# Interface edits in a minibinder against GlgD

A helix-borne tyrosine, near a short strand and a loop with two consecutive prolines, marked the site studied on GlgD, a glucose-1-phosphate adenylyltransferase subunit from Clostridia. All structures and binding outcomes were computed, not measured.

Target sequence: MKSNVVGLIYTGDRIEDLRDLIRIRSVAALPMLGRYRLIDFLLSNMIHSGVQNVGIIMQGNYHSLMDHIGSGREWDLHGKRSGLTILPPHTSTVRGGVYEGMLDALYANLNFLRRSTERYILVTDSYLLYRVQYDDVCKQHIESKADITLLYTKDRTVRRNGWGRYLDINGDNIVQSMEFDPIIPHYPNTYMGAFLIRRELLIDVLDRAVAAGMHHFTRELLVQMLQERLYKICGYECPGDIWSIDSIQAYYQANMAFLDTRVRTQLFNDKQPIWTKLRDEMPARYTDTAKVVNSLVADGCVIEGTVENSILFRSVVVKPGAVIRNCIVMQDALINRDAEIDGCILDKQTTVRESTRMIAPREYPVVVGKNLTI

Starting binder: MYDFDQEEFEEVHMNVWAFFINNGEEAPFDEDTSEEEVREAINEFLTDEEDGKAFLEFLEEYQ

Backbone model:
């Protein structure tokens, strides 16, 4: 299905409560579910929706994302038929720009918008995990004659006191106002950081907003547009489960939810697969001392110990006598003999020394940073 | 020959990657390429007369 939509993924989100998980990587590059990165779900949604022209707005902490995306081959976004465009924060004549907000990022890429021939732009933040058909969003946008369509969810699990954006939507599906980080949200409609807009309108409002000294798309421009009441701004309720990766706790819970097969089958299906970077790893190996229960274990792992209720990414090594419970263990980690870890998130290439014990409550999982030895 | 400091290297690294991807090509480095090798590949790319000119044109088109 051909789409009249350009996708733009903004990777400049600064999610303070993710702390060490985003010290060395953007949120879009967060490892998910044993072999994925968070951006894979957005890219896959776009491809399944017929979006063939995709821009990725980059900023600092780019390395993991760059390595993962590579040429875009896994999403069929390489070559002259496919339209993956990497949008660096600045050219060689100016030291790397730090976007103050999404508005600045969109404005910096006006040439990309003007060169596009598609009529509509889908802009999305990169910290949510969901499945959606963007062509259905576009259909509703056109049929309702909206100027902007905001994607939202009523999923109670993404609501968090003191954090988020919540939409006041009336009976005609018109967005009236937005609450920002309310102490207690007054509306059940959680904005998903994604919107659809006609390309020409986006260019026009960006020009005006920058001339007015704005930097933030949602808090400044969108709020002004809602107050002016000159635009028809509608909501699109996204179906299904939504995970907002907005804290270490949320990251942990999202990953652990997929130990449940019913949750996995909603996200992963044969008709609309999730594409990700391919790696040539041998299947996981299990020795006669291995005990694995209710866990996801990726390719390349060597398991000689006990793994329960955990997610092990590629090429993790678990030595005899080691016990792993309720953990997320990222690529290339080594868990040595007789070590015991529970309630931990071990970043890439970490080492747990022999007989080391680290046990944390699941409500406050402990993060061990990349390349550390404990 | 260029001797980038870390901040300059990171900016150039990302822009060279973008150059190759946006042209439908594969960059001369990947996840398994050491930083020293990446710096060498970038230097070879930028100092080639044809490649260096193409890269500068790429940067100007996106301003």
């Amino acid at each position: 299905m051909k789409s009249n939509v350009v996708g733009l993924i903004y990777t400049g989100d600064r999610i303070e409560d993710l702390r060490d998980l985003i010290r060395i990587r953007s949120v879009a590059a967060l490892p998910m579910l044993g072999r994925y990165r968070l951006i894979d779900f957005l890219l896959s949604n776009m491809i399944h929706s017929g979006v063939q022209n995709v821009g990725i707005i980059m900023q600092g902490n780019y390395h993991s994302l760059m390595d993962h995306i590579g040429s875009g081959r896994e999403w069929d976004l390489h070559g002259k038929r496919s339209g993956l465009t990497i949008l660096p924060p600045h050219t060689s004549t100016v030291r790397g720009g730090v976007y103050e907000g999404m508005l600045d990022a969109l404005y910096a890429n006006l040439n990309f918008l003007r060169r596009s021939t598609e009529r509509y732009i889908l802009v999305t933040d990169s910290y949510l995990l969901y499945r959606v058909q963007y062509d259905d969003v576009c259909k509703q946008h056109i049929e309702s004659k909206a100027d902007i369509t905001l994607l939202y969810t009523k999923d109670r699990t993404v609501r968090r006191n003191g954090w988020g954006r919540y939409l006041d939507i009336n009976g005609d599906n018109i967005v009236q106002s937005m609450e920002f980080d309310p102490i207690i949200p007054h509306y059940p409609n959680t904005y998903m950081g994604a919107f659809l807009i006609r390309r020409e309108l986006l260019i026009d409002v960006l020009d005006r907003a920058v001339a007015a000294g704005m930097h933030h798309f949602t808090r400044e421009l969108l709020v002004q547009m809602l107050q002016e009441r000159l635009y028809k701004i509608c909501g699109y309720e996204c179906p299904g489960d939504i995970w907002s990766i907005d804290s270490i706790q949320a990251y942990y819970q999202a990953n652990m939810a997929f130990l449940d097969t019913r949750v996995r089958t909603q996200l992963f299906n044969d008709k609309q697969p999730i594409w990700t970077k391919l790696r040539d790893e041998m299947p996981a190996r299990y020795t006669d001392t291995a005990k694995v229960v209710n866990s996801l274990v990726a390719d390349g792992c060597v398991i000689e110990g006990t793994v329960e209720n955990s997610i092990l990414f590629r090429s993790v090594v678990v030595k005899p006598g080691a016990v792993i419970r309720n953990c997320i263990v990222m690529q290339d980690a080594l868990i040595n003999r007789d070590a015991e870890i529970d309630g931990c998130i071990l970043d890439k290439q970490t080492t747990v020394r022999e007989s080391t014990r680290m046990i944390a409550p699941r409500e406050y999982p402990v993060v061990v940073g990349k390349n550390l030895t404990i | 020959m260029y001797d980038f400091d870390q901040e300059e290297f990171e900016e150039v690294h990302m822009n060279v990657w973008a150059f190759f991807i946006n042209n439908g090509e594969e960059a001369p480095f990947d996840e398994d390429t050491s930083e020293e090798e990446v710096r060498e590949a970038i230097n070879e790319f930028l100092t080639d007369e044809e490649d260096g000119k193409a890269f500068l044109e790429f940067l100007e088109e996106y301003q």

The binder met the site mainly through its first helix. Each variant was compared with the reference, the best design up to that point. Edited residues always belong to the binder.

## Glutamate in place of Asn22

Asn22, in the first helix, lay against target Thr85 and Ile86 and hydrogen-bonded to the Ile86 backbone. For glutamate, the model expected binding to hold. The binder shifted, but the hydrogen bond and Thr85 contact survived, which may explain the tolerance. The edit was not kept.

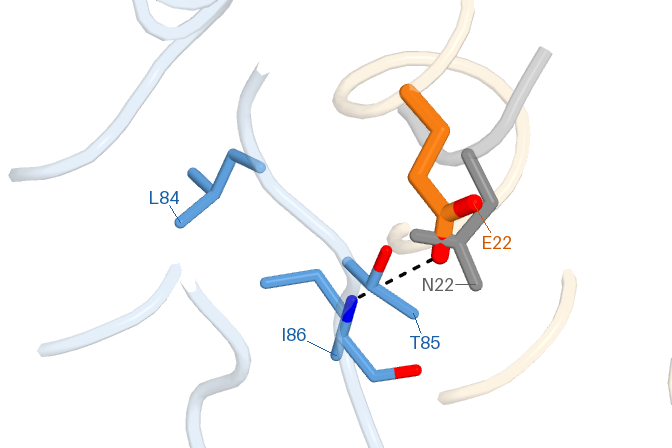
Glutamate (orange) in place of Asn22 (gray), with target Leu84, Thr85 and Ile86 (blue). Dashes in these pictures mark polar contacts in a single prediction; the discussion ignores those that don't recur across predictions.

## Alanine in place of His13, leucine in place of Ile42

His13, in the first helix, hydrogen-bonded to target Tyr62 and His63 and touched Met66; Ile42, in the second, had no persistent target contact. In predicted binding, the pair was neither a gain nor a loss, and the reference stood. Ala13 only grazed target Tyr62, but binder Glu10 and Trp17 made new contacts with that tyrosine, possibly compensating.

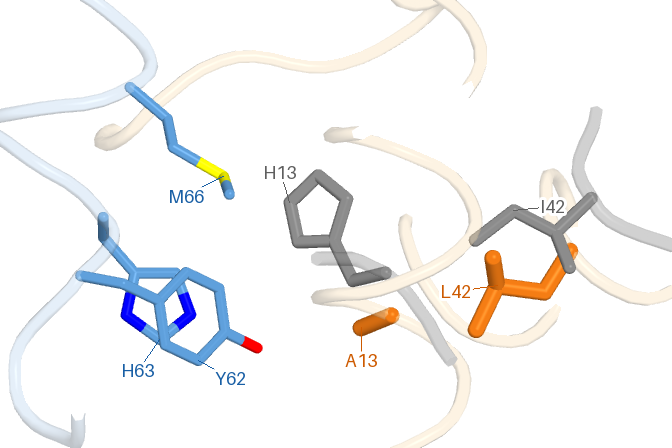
Alanine in place of His13 and leucine in place of Ile42, with target Tyr62, His63 and Met66.

## Tryptophan in place of Met14

Met14, in the first helix, nestled among target Met58, Tyr62, Pro88 and Pro89. Introducing tryptophan gave looser predicted binding. The indole also reached target Gln59 and Gly60, but the binder shifted and its Glu10 and His13 lost packing against target Tyr62. The rigid ring probably fitted less well than flexible methionine.

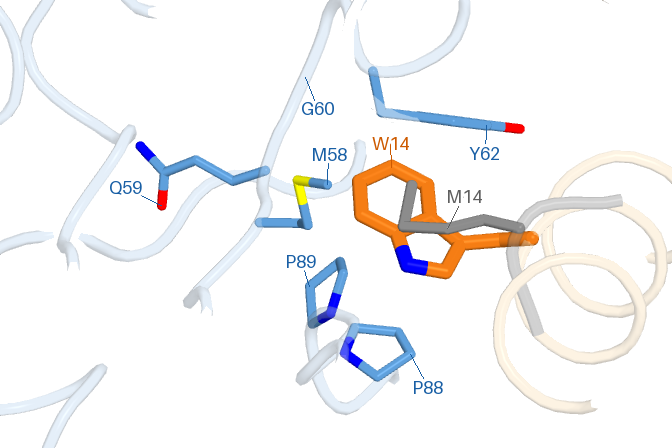
Tryptophan in place of Met14, with target Met58, Gln59, Gly60, Tyr62, Pro88 and Pro89.

## Arginine in place of Gln63

The C-terminal Gln63 hydrogen-bonded through its backbone to target Asn111. With arginine, binding was expected to stay level, and glutamine was retained. Arg63 lost that bond and merely brushed target His90, suggesting that the terminal contact contributed little.

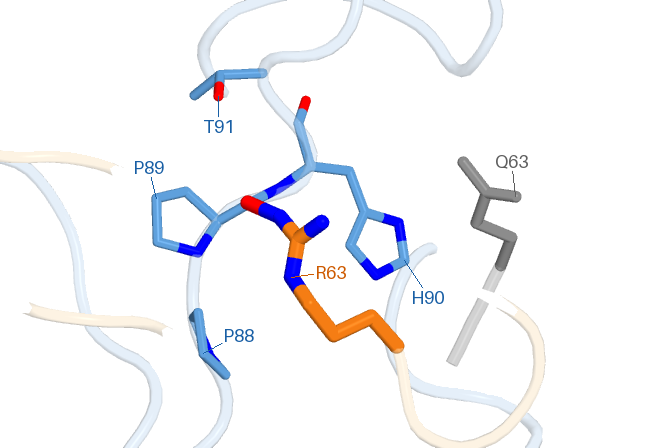
Arginine in place of Gln63, with the old binder overlaid on the new pose near target Pro88, Pro89, His90 and Thr91.

## Arginine in place of Ala18, threonine in place of Glu25

Ala18, in the first helix, rested on target Ile86 and Pro88, while loop residue Glu25 skimmed target Ser71. In modelled binding, the pair was a step backward. Both positions kept their partners, but the binder moved and its His13 lost hold of target Tyr62. Arginine may have crowded a nonpolar spot, although neither edit was tested alone.

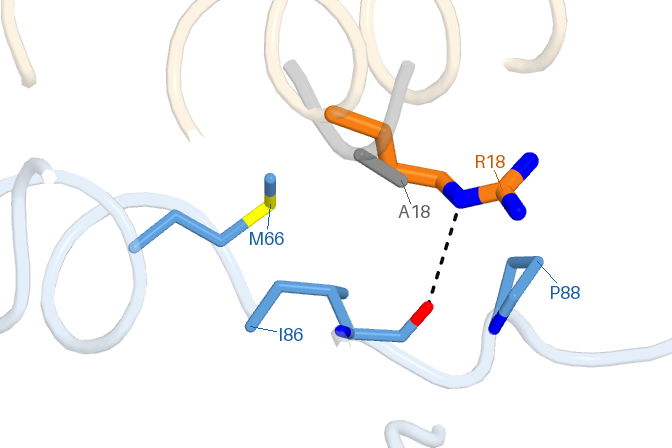
Arginine in place of Ala18, with target Met66, Ile86 and Pro88.

## Histidine in place of Asn23

Asn23, late in the first helix, made no lasting contact with the target. Introducing histidine produced tighter predicted binding, and this variant became the reference. His23 did not engage the target either, but the binder settled differently, bringing Met14 against target Met66 and Trp17 against target Tyr62 and His63. Similar contacts had arisen in variants that did not improve, so they do not explain the gain.

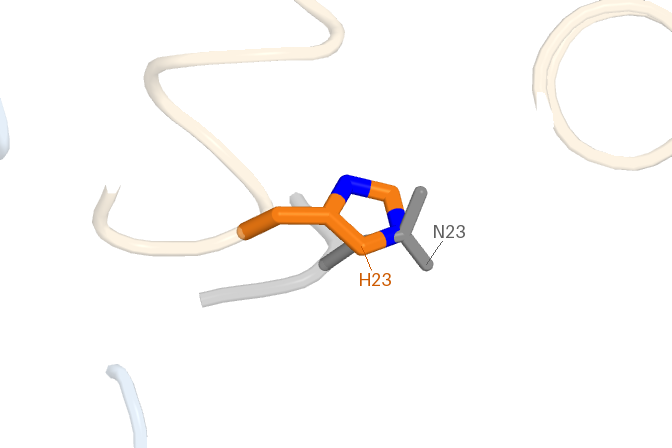
Histidine in place of Asn23, with no target residue near enough to be drawn.

## Lysine in place of His13

In the new reference, His13 leaned on target Tyr62 and hydrogen-bonded to it. For lysine, the model expected binding to fall. Lys13 bonded to target His63 instead, and binder Glu26 and Glu31 lost hydrogen bonds to target Ser71 and Asp67. Since alanine had been tolerated in an earlier pair, lysine's length or charge seemed a likelier cause than loss of the ring.

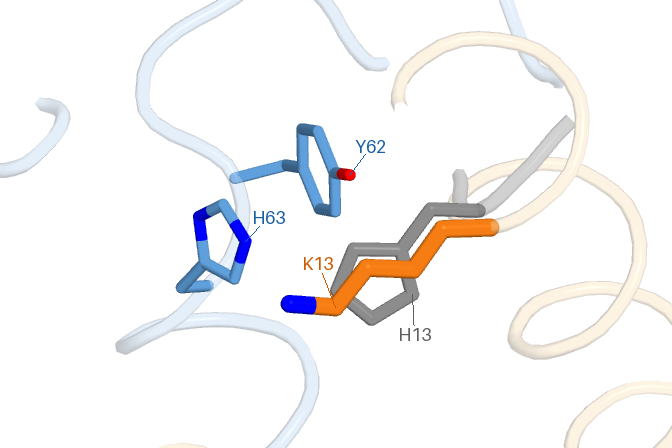
Lysine in place of His13, with target Tyr62 and His63.

## Threonine in place of Asn22, glutamine in place of Glu26

Asn22 still contacted target Thr85 and Ile86, and loop residue Glu26 hydrogen-bonded to target Ser71. The pair was a setback for predicted binding. Thr22 kept the bond to the Ile86 backbone but no longer nestled against that residue, while Gln26 lost the Ser71 bond. Either edit could have been responsible; threonine's branched side chain also tends to suit helices poorly.

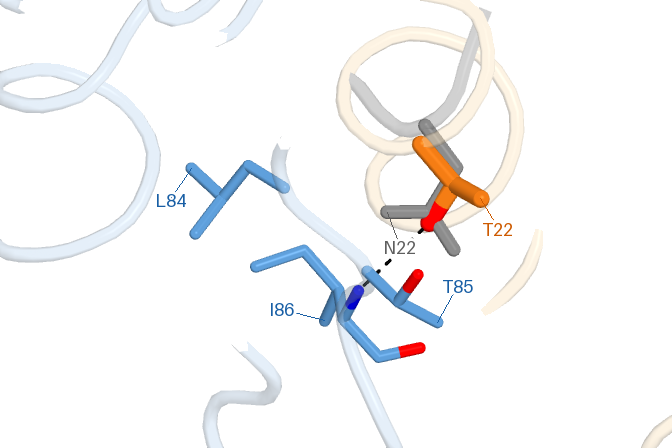
Threonine in place of Asn22, with target Leu84, Thr85 and Ile86.

## Leucine in place of Phe58

Phe58, in the third helix, had no regular partner on the target. Introducing leucine loosened predicted binding. Leu58 also lacked a partner, but the binder's own Tyr62 left target Leu87. The smaller side chain may have altered the internal packing that positioned this helix.

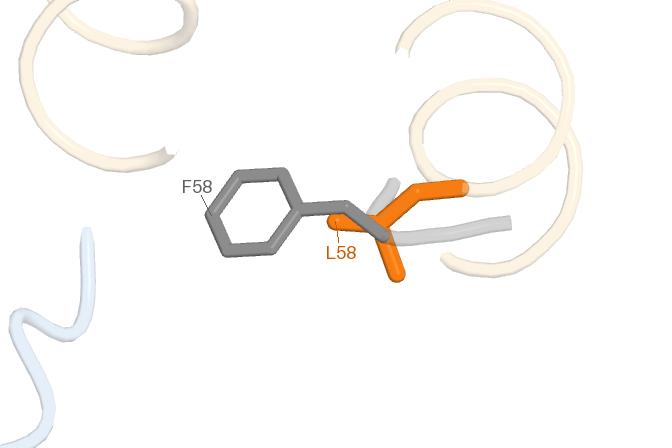
Leucine in place of Phe58, with no target residue within drawing distance.

## Aspartate in place of Glu10

Glu10, in the first helix, hydrogen-bonded through its backbone to target Tyr62. For aspartate, the model expected little change in binding, and the reference stood. The bond persisted, consistent with an interaction that did not depend on side-chain length.

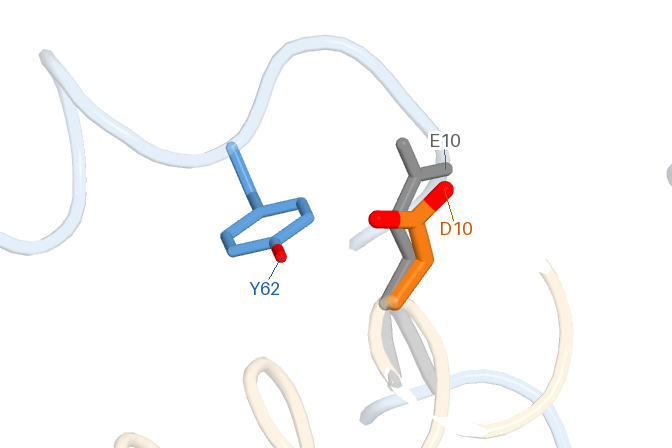
Aspartate in place of Glu10, with target Tyr62.

## Tyrosine in place of Trp17

Trp17, in the first helix, spanned target Tyr62, His63, Met66 and Asp67. In predicted binding, tyrosine was a large step backward. It kept the other partners but lost target His63, and binder Glu31 lost its backbone bond to target Asp67. The smaller ring apparently could not cover this helical surface as the indole had.

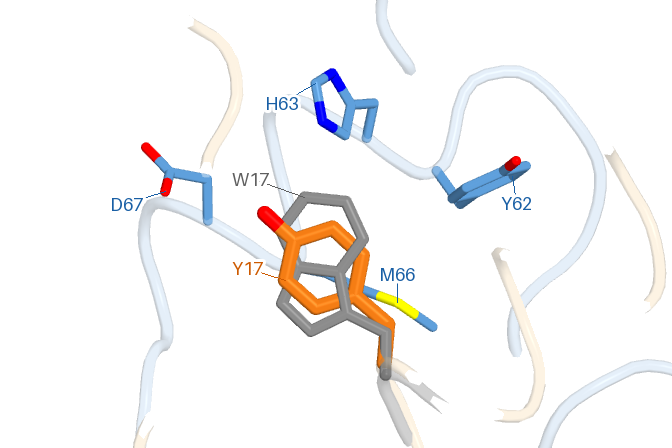
Tyrosine in place of Trp17, with target Tyr62, His63, Met66 and Asp67.

## Leucine in place of Asn22

The Asn22 amide hydrogen-bonded to the target strand at Ile86. Introducing leucine weakened modelled binding. Leu22 made only glancing contacts with target Lys80, Arg81, Leu84 and Thr85. Its nonpolar side chain could not form the hydrogen bond that the tolerated glutamate had preserved, a plausible cause of the decline.

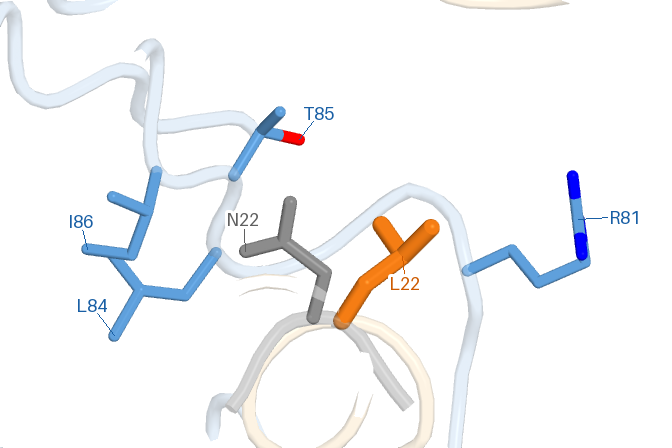
Leucine in place of Asn22, with target Arg81, Leu84, Thr85 and Ile86.

## Serine in place of Trp17

The reference's Trp17 covered the target helix from Tyr62 to Asp67. For serine, the model expected binding to fall sharply. Ser17 scarcely reached target Met66, and binder His13 moved from target Tyr62 to His63. As with tyrosine, the loss of broad indole packing was the likely reason.

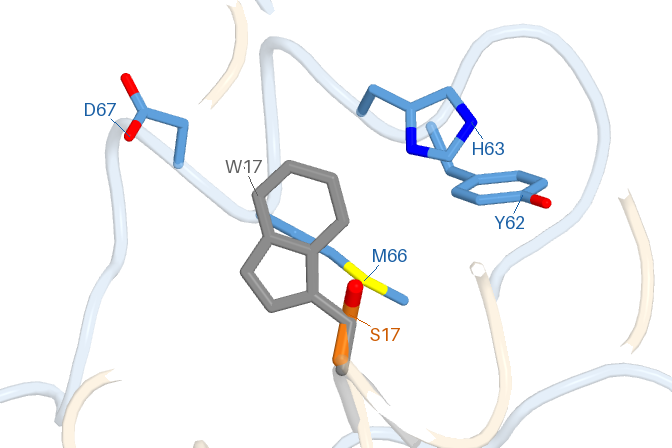
Serine in place of Trp17, with target Tyr62, His63, Met66 and Asp67.

## Methionine in place of Glu11, proline in place of Glu49

Neither Glu11, in the first helix, nor Glu49, in the third, consistently touched the target. In predicted binding, the pair was an improvement over the reference, and both edits were kept. Met11 lay against target Pro89, His90 and Gly97, and binder Asn15 gained a hydrogen bond to the Pro89 backbone. Pro49 had no stable target contact. Methionine plausibly extended the nonpolar interface, but proline might have helped by stiffening the binder, and no variant separated them.

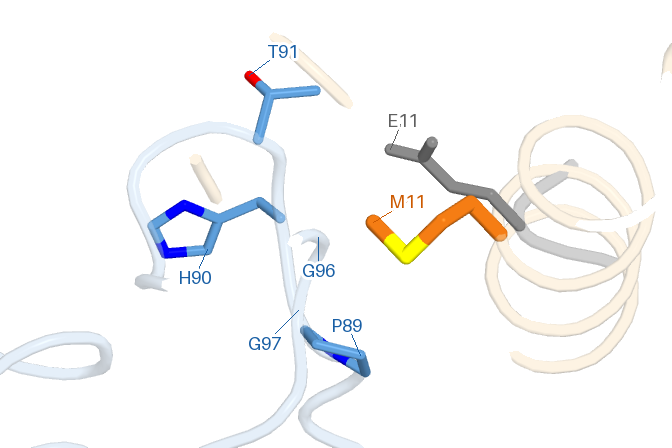
Methionine in place of Glu11, with target Pro89, His90, Thr91, Gly96 and Gly97.

## The resulting design and the target's preferences

The best design carried Met11, His23 and Pro49, and its predicted binding was far better than that of the starting binder, with a confidently modelled interface.

Final binder: MYDFDQEEFEMVHMNVWAFFINHGEEAPFDEDTSEEEVREAINEFLTDPEDGKAFLEFLEEYQ

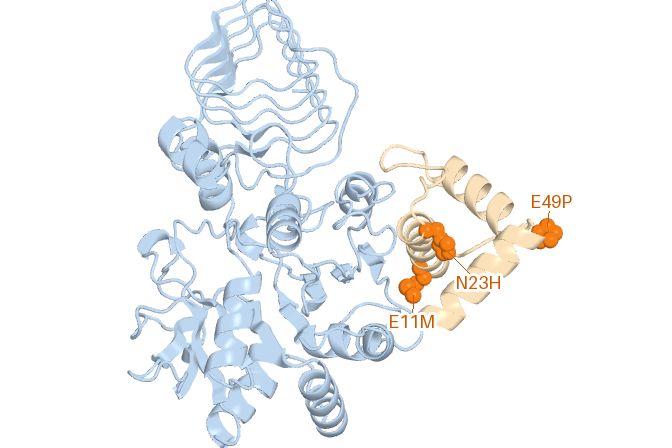
The final complex, with the target pale blue, the binder pale orange and side chains changed from the start as orange spheres.

The predictions favored a binder helix presenting tryptophan at position 17 to the target helix around Tyr62 and Met66. Around it, they favored flexible methionine at 14 and a hydrogen-bonding side chain at 22 for the target's Ile86 backbone, while the unedited binder Ile21 supplied nonpolar contact. Paired edits pointed less firmly to a small residue at 18 and methionine at 11. Away from the interface, His23 and Phe58 were preferred, whereas positions 10 and 63 tolerated the edits tried. The predictions argued against shrinking Trp17, and against tryptophan at 14, lysine at 13 or leucine at 22.